# A helical minibinder against a bacterial ATP-binding protein

The binder covers a largely helical surface of a bacterial ATP-binding protein, where a strip of leucine, valine, isoleucine and aromatic side chains runs between charged borders. The 90-residue starting design meets this surface mainly through its helices 4 and 5. All structures and binding effects described here come from computation, and none has been measured.

Target sequence: MKQWLNNFKLALIQEDVDKLEILLDELDVKNFVKNLVKSQPSEEMLKENVKDIFYQLQALLQEAIVLIDQKKKTKAFEIQKFQKALTYVRS

Starting binder sequence: MTLEEVKEKAKEYSSPDGVDKYLELLREIAAKKFIEENSDNYKELIEELADILLDYTDMVPFKSTRDRLKVLAGIINVFISIIEVIEENS

Structure prediction before any mutation:
């Protein structure tokens, strides 16, 4: 749980999309939620801590979407630039 | 409509364009159940939502990592919304 979140943060910092994909394949949302709820020492702390963890996860997921969109845009631009260069050489 | 009926409708919404509609429906019905039952047992509601969402996501045929991230973010938003309803009505 905490290890998974730390690994996900690290993959974002490293901009490692392949590692993000591996982490998503390993994620078991049902067990994640059940273990998070089970690990809380009281019902009051459950509400606060579960909410905090979900906000953190939501922020990380949004950052991952931005990263993937940015990588896709950069790759398309480099391909377009290469294709234009190739056209110039052949003309 | 009950949560059990929403669970049974999961296949109806299993196309990629149905995901947002299903998550909105699930959020609305779960919130209604909590408010109507006036339950101290919100832990059980959260666990029931996790079961429903796990079964649902197995039905959705996503092929891109971006789509998987978007669906997961939507799922987390359902949980956040329900926790907020619980806090507002507890």
């Amino acid at each position: 749980m905490k290890q998974w979140l730390n690994n996900f943060k690290l993959a974002l910092i490293q901009e490692d999309v392949d590692k993000l994909e591996i982490l998503l394949d390993e994620l078991d949302v049902k067990n994640f939620v059940k273990n998070l709820v089970k690990s809380q020492p009281s019902e009051e702390m459950l509400k606060e801590n579960v909410k905090d963890i979900f906000y953190q996860l939501q922020a990380l997921l949004q950052e991952a979407i931005v990263l993937i969109d940015q990588k896709k845009k950069t790759k398309a631009f480099e391909i377009q630039k290469f294709q234009k260069a190739l056209t110039y050489v052949r003309s | 409509m009950t949560l059990e009926e929403v669970k049974e409708k999961a296949k109806e919404y299993s196309s990629p364009d149905g995901v947002d509609k299903y998550l909105e429906l699930l959020r609305e019905i779960a919130a209604k159940k909590f408010i109507e039952e006036n339950s101290d047992n919100y832990k059980e509601l959260i666990e029931e939502l996790a079961d429903i969402l796990l079964d649902y996501t197995d039905m959705v045929p996503f092929k891109s990592t971006r789509d998987r991230l978007k669906v997961l973010a939507g799922i987390i938003n359902v949980f956040i919304s329900i926790i907020e309803v619980i806090e507002e009505n507890s």

Each design adds mutations to the current lead, the best binder so far, and is compared with it. The starting sequence is the first lead.

## Outlying positions and helix 5

R27K with P61D leaves predicted affinity about the same, and neither is kept. Binder positions 27, in helix 2, and 61, in a loop, make no lasting contact with the target before or after. A hydrogen bond from binder Asn77 to target Gln58 disappears at no evident cost.

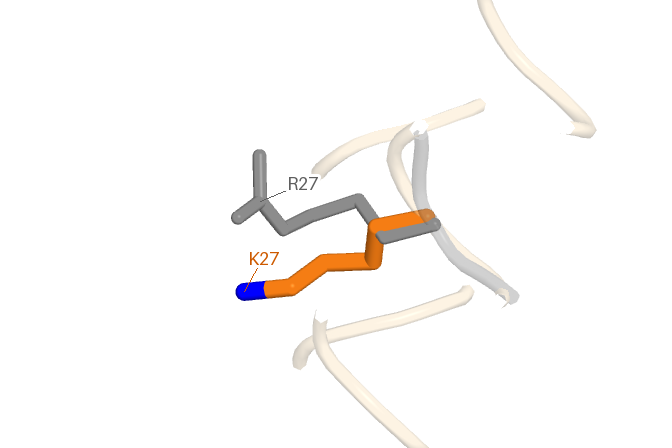
R27K, with no target residue near enough to draw; close-ups show the old side chain in gray, the new one in orange and target residues in blue. Only one of the repeated predictions is pictured each time, with dashes for its possible hydrogen bonds; a bond that most other predictions lack is treated as absent in the text.

R68Y with F79R sharply lowers predicted affinity, and the complex can no longer be modelled reliably. In the lead's helix 5, Arg68 forms a salt bridge with target Asp25, and Phe79 rests against target Val33 and Phe54. Losing the ion pair or placing a charge against nonpolar residues could each be responsible.

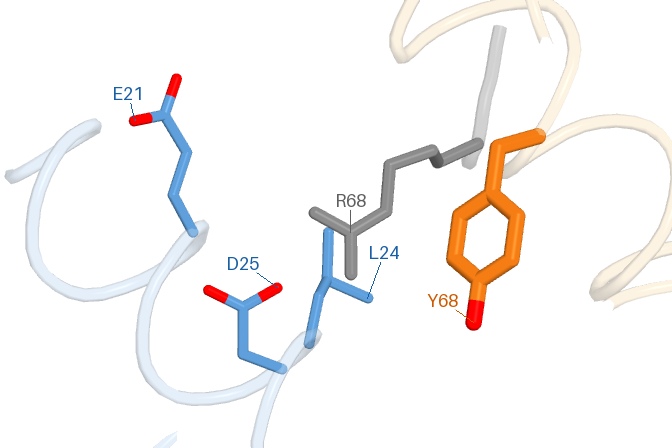
R68Y, laid onto the earlier design's pose, with target Glu21, Leu24 and Asp25.

K70L has no appreciable predicted effect and is not retained. Lys70 in binder helix 5 only grazes target Ile65, whereas leucine settles against it. The pairing is chemically reasonable, but this extra nonpolar contact appears to add little.

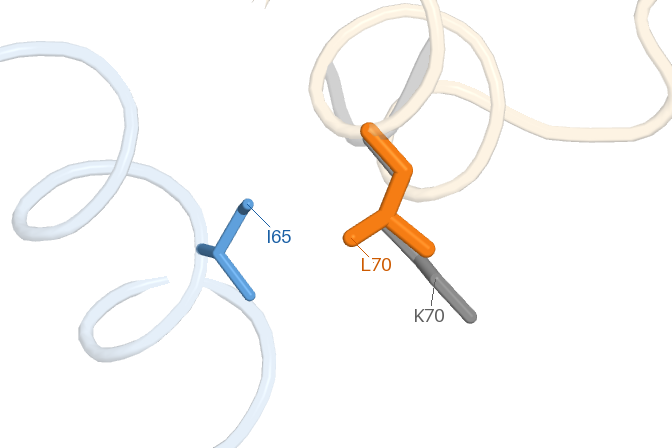
K70L beside target Ile65.

S14A with Y22F raises predicted affinity, and this design becomes the current lead. Neither the loop position 14 nor position 22 in helix 2 engages the target with either side chain. Elsewhere, binder Lys43 gains a hydrogen bond to the backbone of target Gln40 and a contact with target Pro41, while other contacts lapse. Any benefit is presumably indirect and cannot be assigned to one mutation.

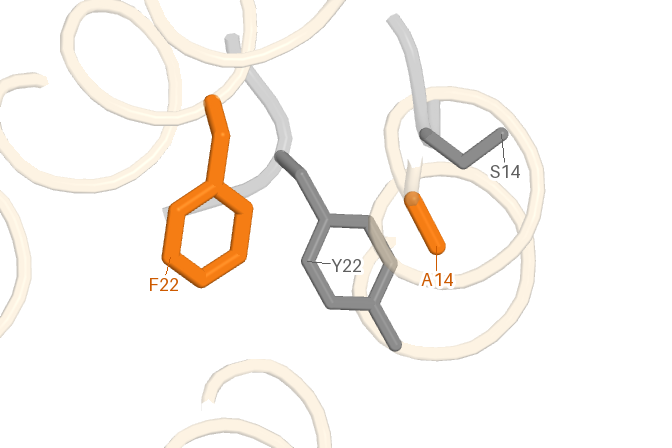
S14A and Y22F, with no target residue close enough to draw.

## Along the target's nonpolar strip

E47M, in binder helix 4, is computed to be unfavorable. Glu47 lies against target Lys38, while methionine shifts to target Lys34, and binder Lys43 loses its contacts with target Pro41 and Ser42. The flexible side chain may gain too little packing to make up for removing an acid near lysines.

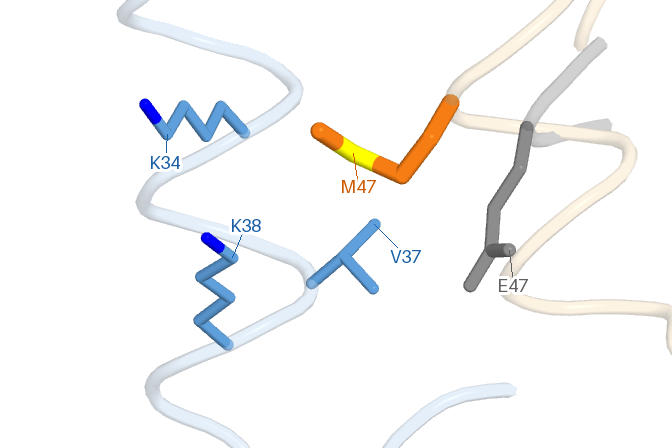
E47M with target Lys34, Val37 and Lys38.

With L69A, computed binding goes down steeply. Leu69 in binder helix 5 fits among target Leu24, Ala64 and Ile65. Alanine still touches Leu24 and Ile65 but no longer reaches Ala64. This single mutation suggests that the nonpolar patch needs the bulk of a leucine to fill it.

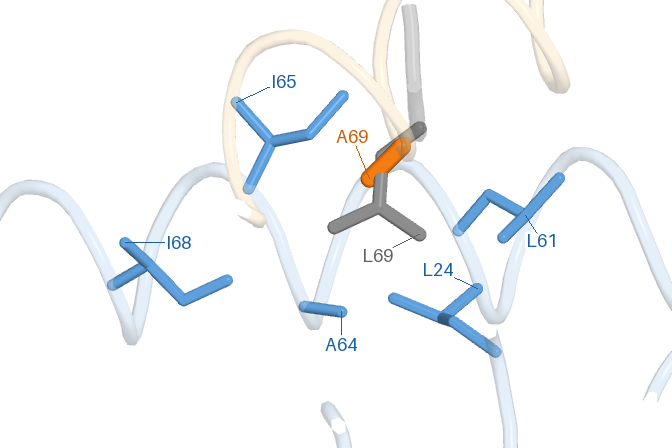
L69A with target Leu24, Leu61, Ala64, Ile65 and Ile68.

The predicted effect of I76M is negative. Ile76, in the middle of binder helix 5, contacts target Phe54, Leu57 and Gln58, and methionine keeps Phe54 and Leu57 but not Gln58. Binder Lys43 also loses its hydrogen bond to target Gln40. Both side chains suit a nonpolar site, so the loss may reflect how this particular complex settles.

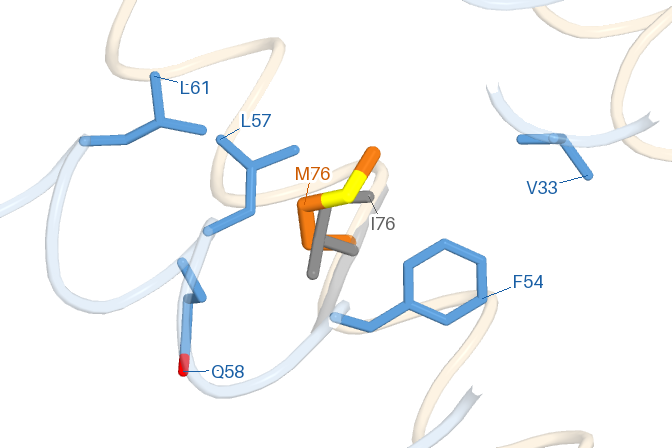
I76M with target Val33, Phe54, Leu57, Gln58 and Leu61.

L69R with L72F is expected to give a much weaker binder. Binder Arg69 leaves target Ala64 and Ile65, touches Leu24 and Ile68, and brings its positive charge near target Lys72. One turn along the binder helix, Phe72 makes fuller contact with target Val29, Val33 and Leu61 than the loosely fitting leucine, but binder Thr65 loses its hold on target Glu21. The charge at position 69 is a plausible cause, although it is not tested alone.

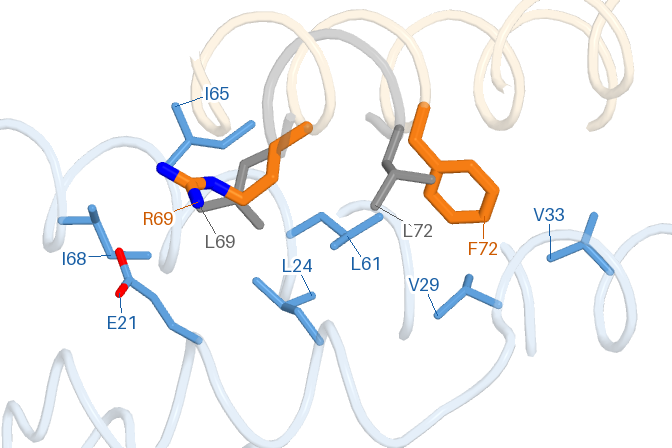
L69R and L72F with target Glu21, Leu24, Val29, Val33, Leu61, Ile65 and Ile68.

## Helix 4 and the helix 5 face beside it

Predicted affinity falls with K43L and I80F. Leucine at binder position 43, in helix 4, stays beside target Ser42 and Leu46 but cannot make lysine's hydrogen bond to the Gln40 backbone. In helix 5, Ile80 contacts target Phe54, Tyr55 and Gln58, whereas phenylalanine keeps only Tyr55 and turns toward Lys51. Binder Glu84 also loses its hydrogen bond to target Tyr55. Either mutation could account for the decline.

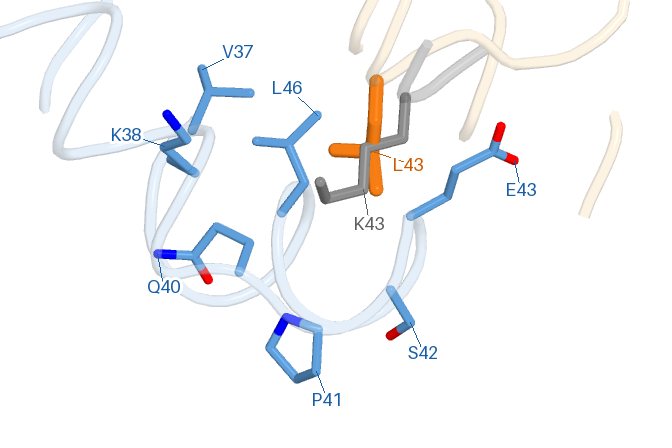
K43L with target Val37, Lys38, Gln40, Pro41, Ser42, Glu43 and Leu46.

A50I with S90Y is computed to be strongly unfavorable. Ala50 in binder helix 4 just brushes target Lys34, while isoleucine presses against both Val33 and Lys34. At the binder's C-terminus, tyrosine trades serine's hydrogen bond to target Lys47 for contact with target Glu43. Crowding at position 50 or the lost bond may outweigh the added packing.

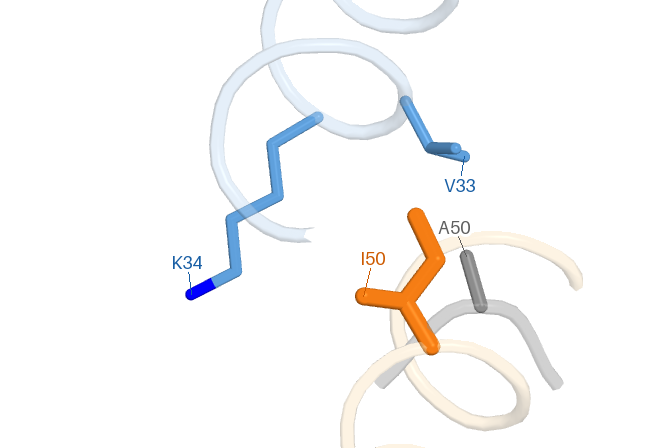
A50I with target Val33 and Lys34.

L69R with L72M produces a large drop in predicted affinity and leaves the binder's placement uncertain, so its new contacts cannot be read. The lead's Leu69 sits among target Leu24, Ala64 and Ile65, with its Leu72 lightly touching that region. Arginine at 69 has now fared poorly with different partners at 72, which supports the inference that this patch disfavors a positive charge.

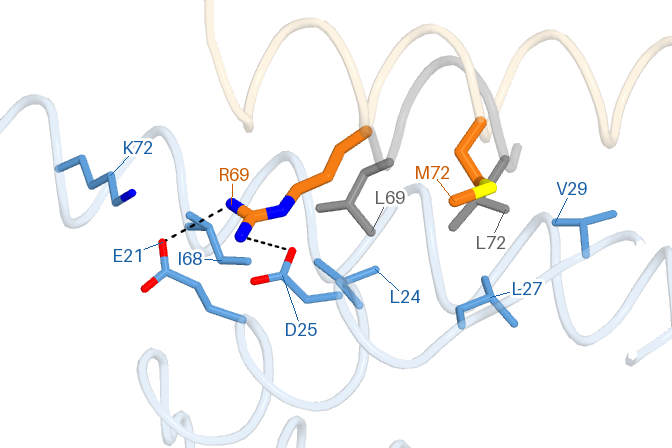
L69R and L72M with target Glu21, Leu24, Asp25, Leu27, Val29, Ile68 and Lys72.

E5D with I76M is expected to give a stronger binder, and both mutations enter the current lead. Position 5, in binder helix 1, stays clear of the target. Met76 this time retains isoleucine's contacts with target Phe54, Leu57 and Gln58, and binder Lys43 moves onto target Val37 and Lys38. Because I76M alone is computed to be unfavorable, the gain seems to depend on E5D, although the contacts do not explain how.

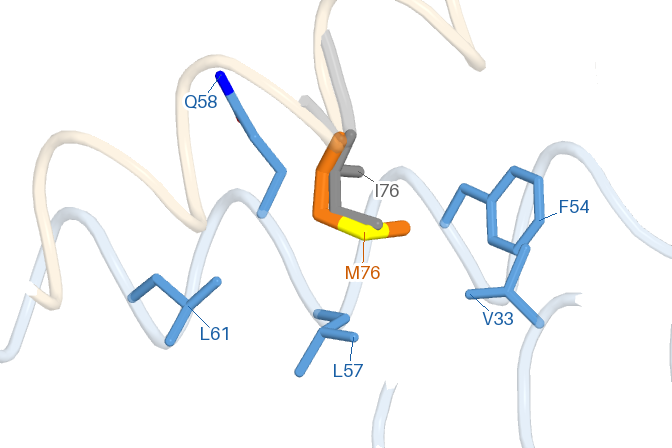
I76M with target Val33, Phe54, Leu57, Gln58 and Leu61.

Computed binding goes down markedly with E47W and L72V. Binder Glu47 now lies against target Val37, and tryptophan adds target Lys34. Valine at binder position 72 keeps leucine's contact with target Leu61, while binder Ser90 loses its hydrogen bond to target Lys47. The large ring may fit poorly or valine may underfill its site, and the pair does not separate these possibilities.

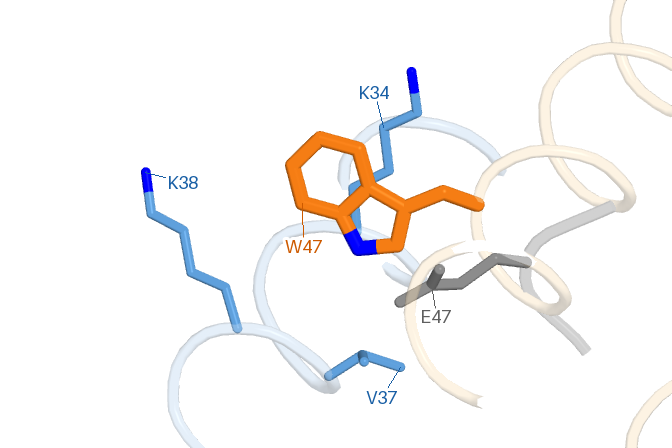
E47W with target Lys34, Val37 and Lys38.

For D51Y with S90E, the predicted effect is negative. Asp51 in binder helix 4 forms salt bridges with target Lys30 and Lys34, which tyrosine gives up while staying against Lys34. Binder Glu90 turns serine's hydrogen bond with target Lys47 into a salt bridge, but also approaches the negatively charged target Glu44. That repulsion and the lost acid at 51 may together exceed the gain.

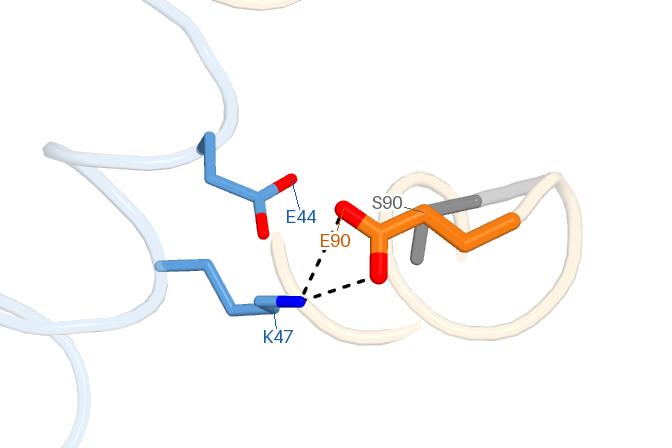
S90E with target Glu44 and Lys47.

## Around target Phe54 and Val37

N77L with I80K, both in binder helix 5, greatly lowers predicted affinity. Leu77 contacts target Gln58 more fully than asparagine does in the lead. Lys80, however, retains only target Tyr55, giving up isoleucine's contacts with Phe54 and Gln58. A charged side chain is probably a poor cover for this aromatic patch, though N77L may contribute.

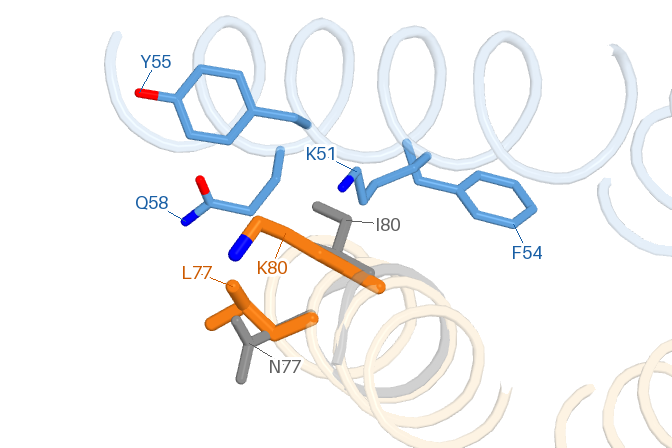
I80K and N77L with target Lys51, Phe54, Tyr55 and Gln58.

I80T with E84R is also computed to be highly unfavorable. Binder Thr80 stays against target Phe54 and Tyr55 and hydrogen-bonds to Gln58, while binder Arg84 preserves glutamate's hydrogen bond to Tyr55. With so much retained, the contacts explain little. Threonine's smaller nonpolar surface, or the charge reversal in a lysine-rich region of the target, may matter.

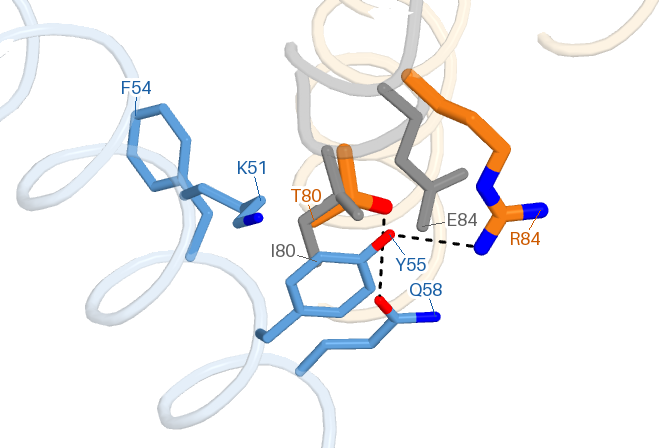
I80T and E84R with target Lys51, Phe54, Tyr55 and Gln58.

I80L with I83Q is expected to bind far more weakly. Binder Leu80 keeps target Phe54 and Tyr55 but loses Gln58. One turn further along helix 5, Ile83 covers target Val50, Lys51 and Phe54, whereas glutamine leaves Val50 and Phe54 and hydrogen-bonds to the backbone of target Lys47. The polar bond seems a poor exchange for nonpolar cover, although the leucine's different shape could share the blame.

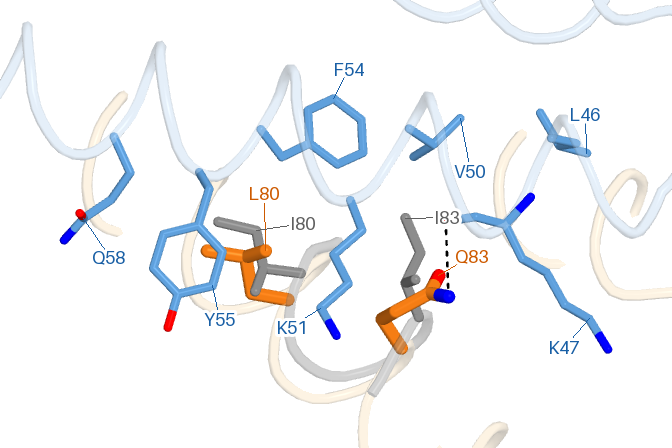
I80L and I83Q with target Leu46, Lys47, Val50, Lys51, Phe54, Tyr55 and Gln58.

Predicted affinity rises with E47L, which joins the current lead. Where binder Glu47 touches only target Val37, leucine spans Lys34, Val37 and Lys38, probably lying along the hydrocarbon portions of the lysines. Binder Asn77 also regains its hydrogen bond to target Gln58, while binder Glu84 loses its bond to Tyr55. Methionine and tryptophan do not span this whole patch in their designs, which suggests that shape matters as well as nonpolar character.

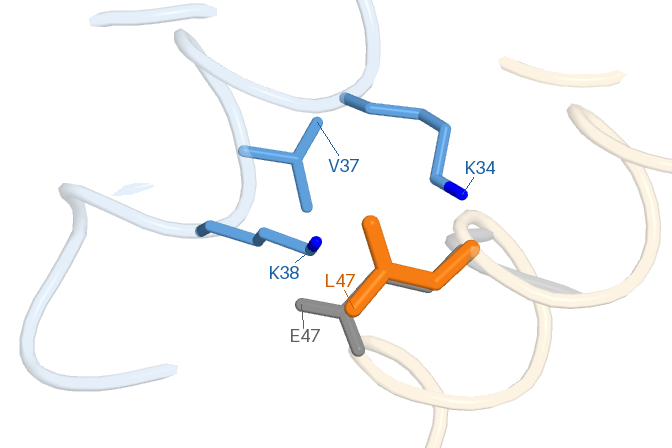
E47L with target Lys34, Val37 and Lys38.

M76I with E87Q has a strongly negative predicted effect and is not kept. Isoleucine at binder position 76 holds target Phe54 and Leu57 but loses methionine's contact with Gln58. Near the end of helix 5, Gln87 replaces glutamate's salt bridge to target Lys51 with a neutral hydrogen bond. Since Ile76 serves well in earlier leads, the lost charge is a reasonable suspect, but neither mutation is isolated.

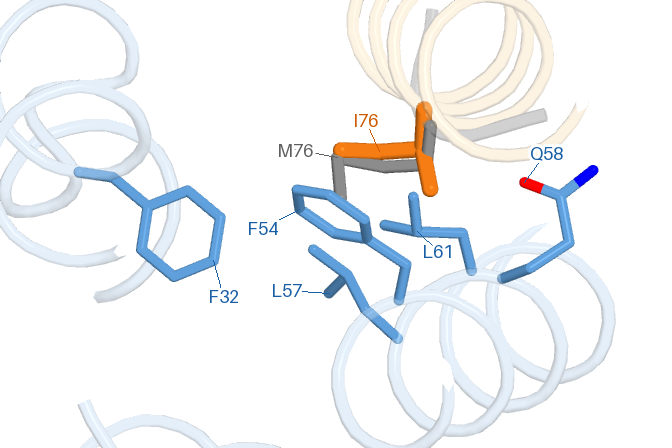
M76I with target Phe32, Phe54, Leu57, Gln58 and Leu61.

## The complete interface

The best design overall carries E5D, S14A, Y22F, E47L and I76M. It is expected to be a much stronger binder than the starting design, and its interface is modelled with confidence. Of the mutated positions, only 47 and 76 touch the target.

Final binder sequence: MTLEDVKEKAKEYASPDGVDKFLELLREIAAKKFIEENSDNYKELILELADILLDYTDMVPFKSTRDRLKVLAGIMNVFISIIEVIEENS

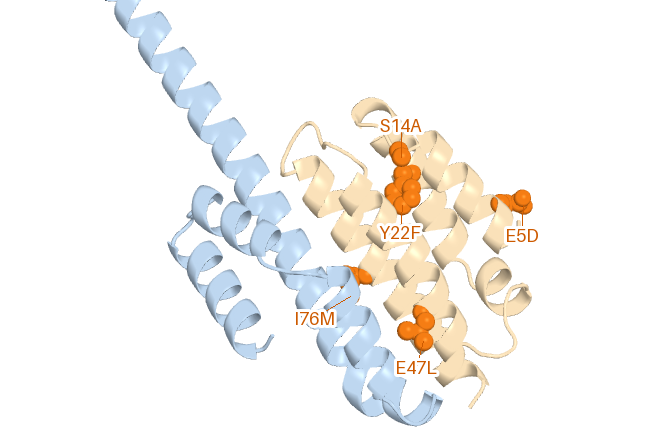
The final complex, with the target in pale blue, the binder in pale orange and side chains that differ from the start as orange spheres.

## What the target wants from a binder

The predictions favor a nonpolar face on binder helix 5. Leu69, against target Leu24, Leu61, Ala64 and Ile65, has the most direct support. Met76, Phe79, Ile80 and Ile83 surround target Phe54. Every design replacing Ile80 lowers predicted affinity, though always alongside another mutation, and methionine at 76 is favored only in the company of E5D. On binder helix 4, leucine at 47 suits target Val37 and its flanking lysines.

At the borders, the favored designs keep complementary charges: binder Asp51 with target Lys30 and Lys34, Arg68 with target Asp25, and Glu87 with target Lys51. They also keep hydrogen bonds from binder Lys43 to the target Gln40 backbone and from binder Ser90 to target Lys47. The evidence for these polar contacts comes from paired mutations and is less certain.

The predictions argue against shrinking binder Leu69 and, more tentatively, against charged or polar side chains at 69, 79, 80 and 83, or neutralizing the border charges. Added bulk is no dependable route to higher predicted affinity, as the designs with Trp47, Ile50 or Phe80 suggest, even where the larger side chain touches more of the target.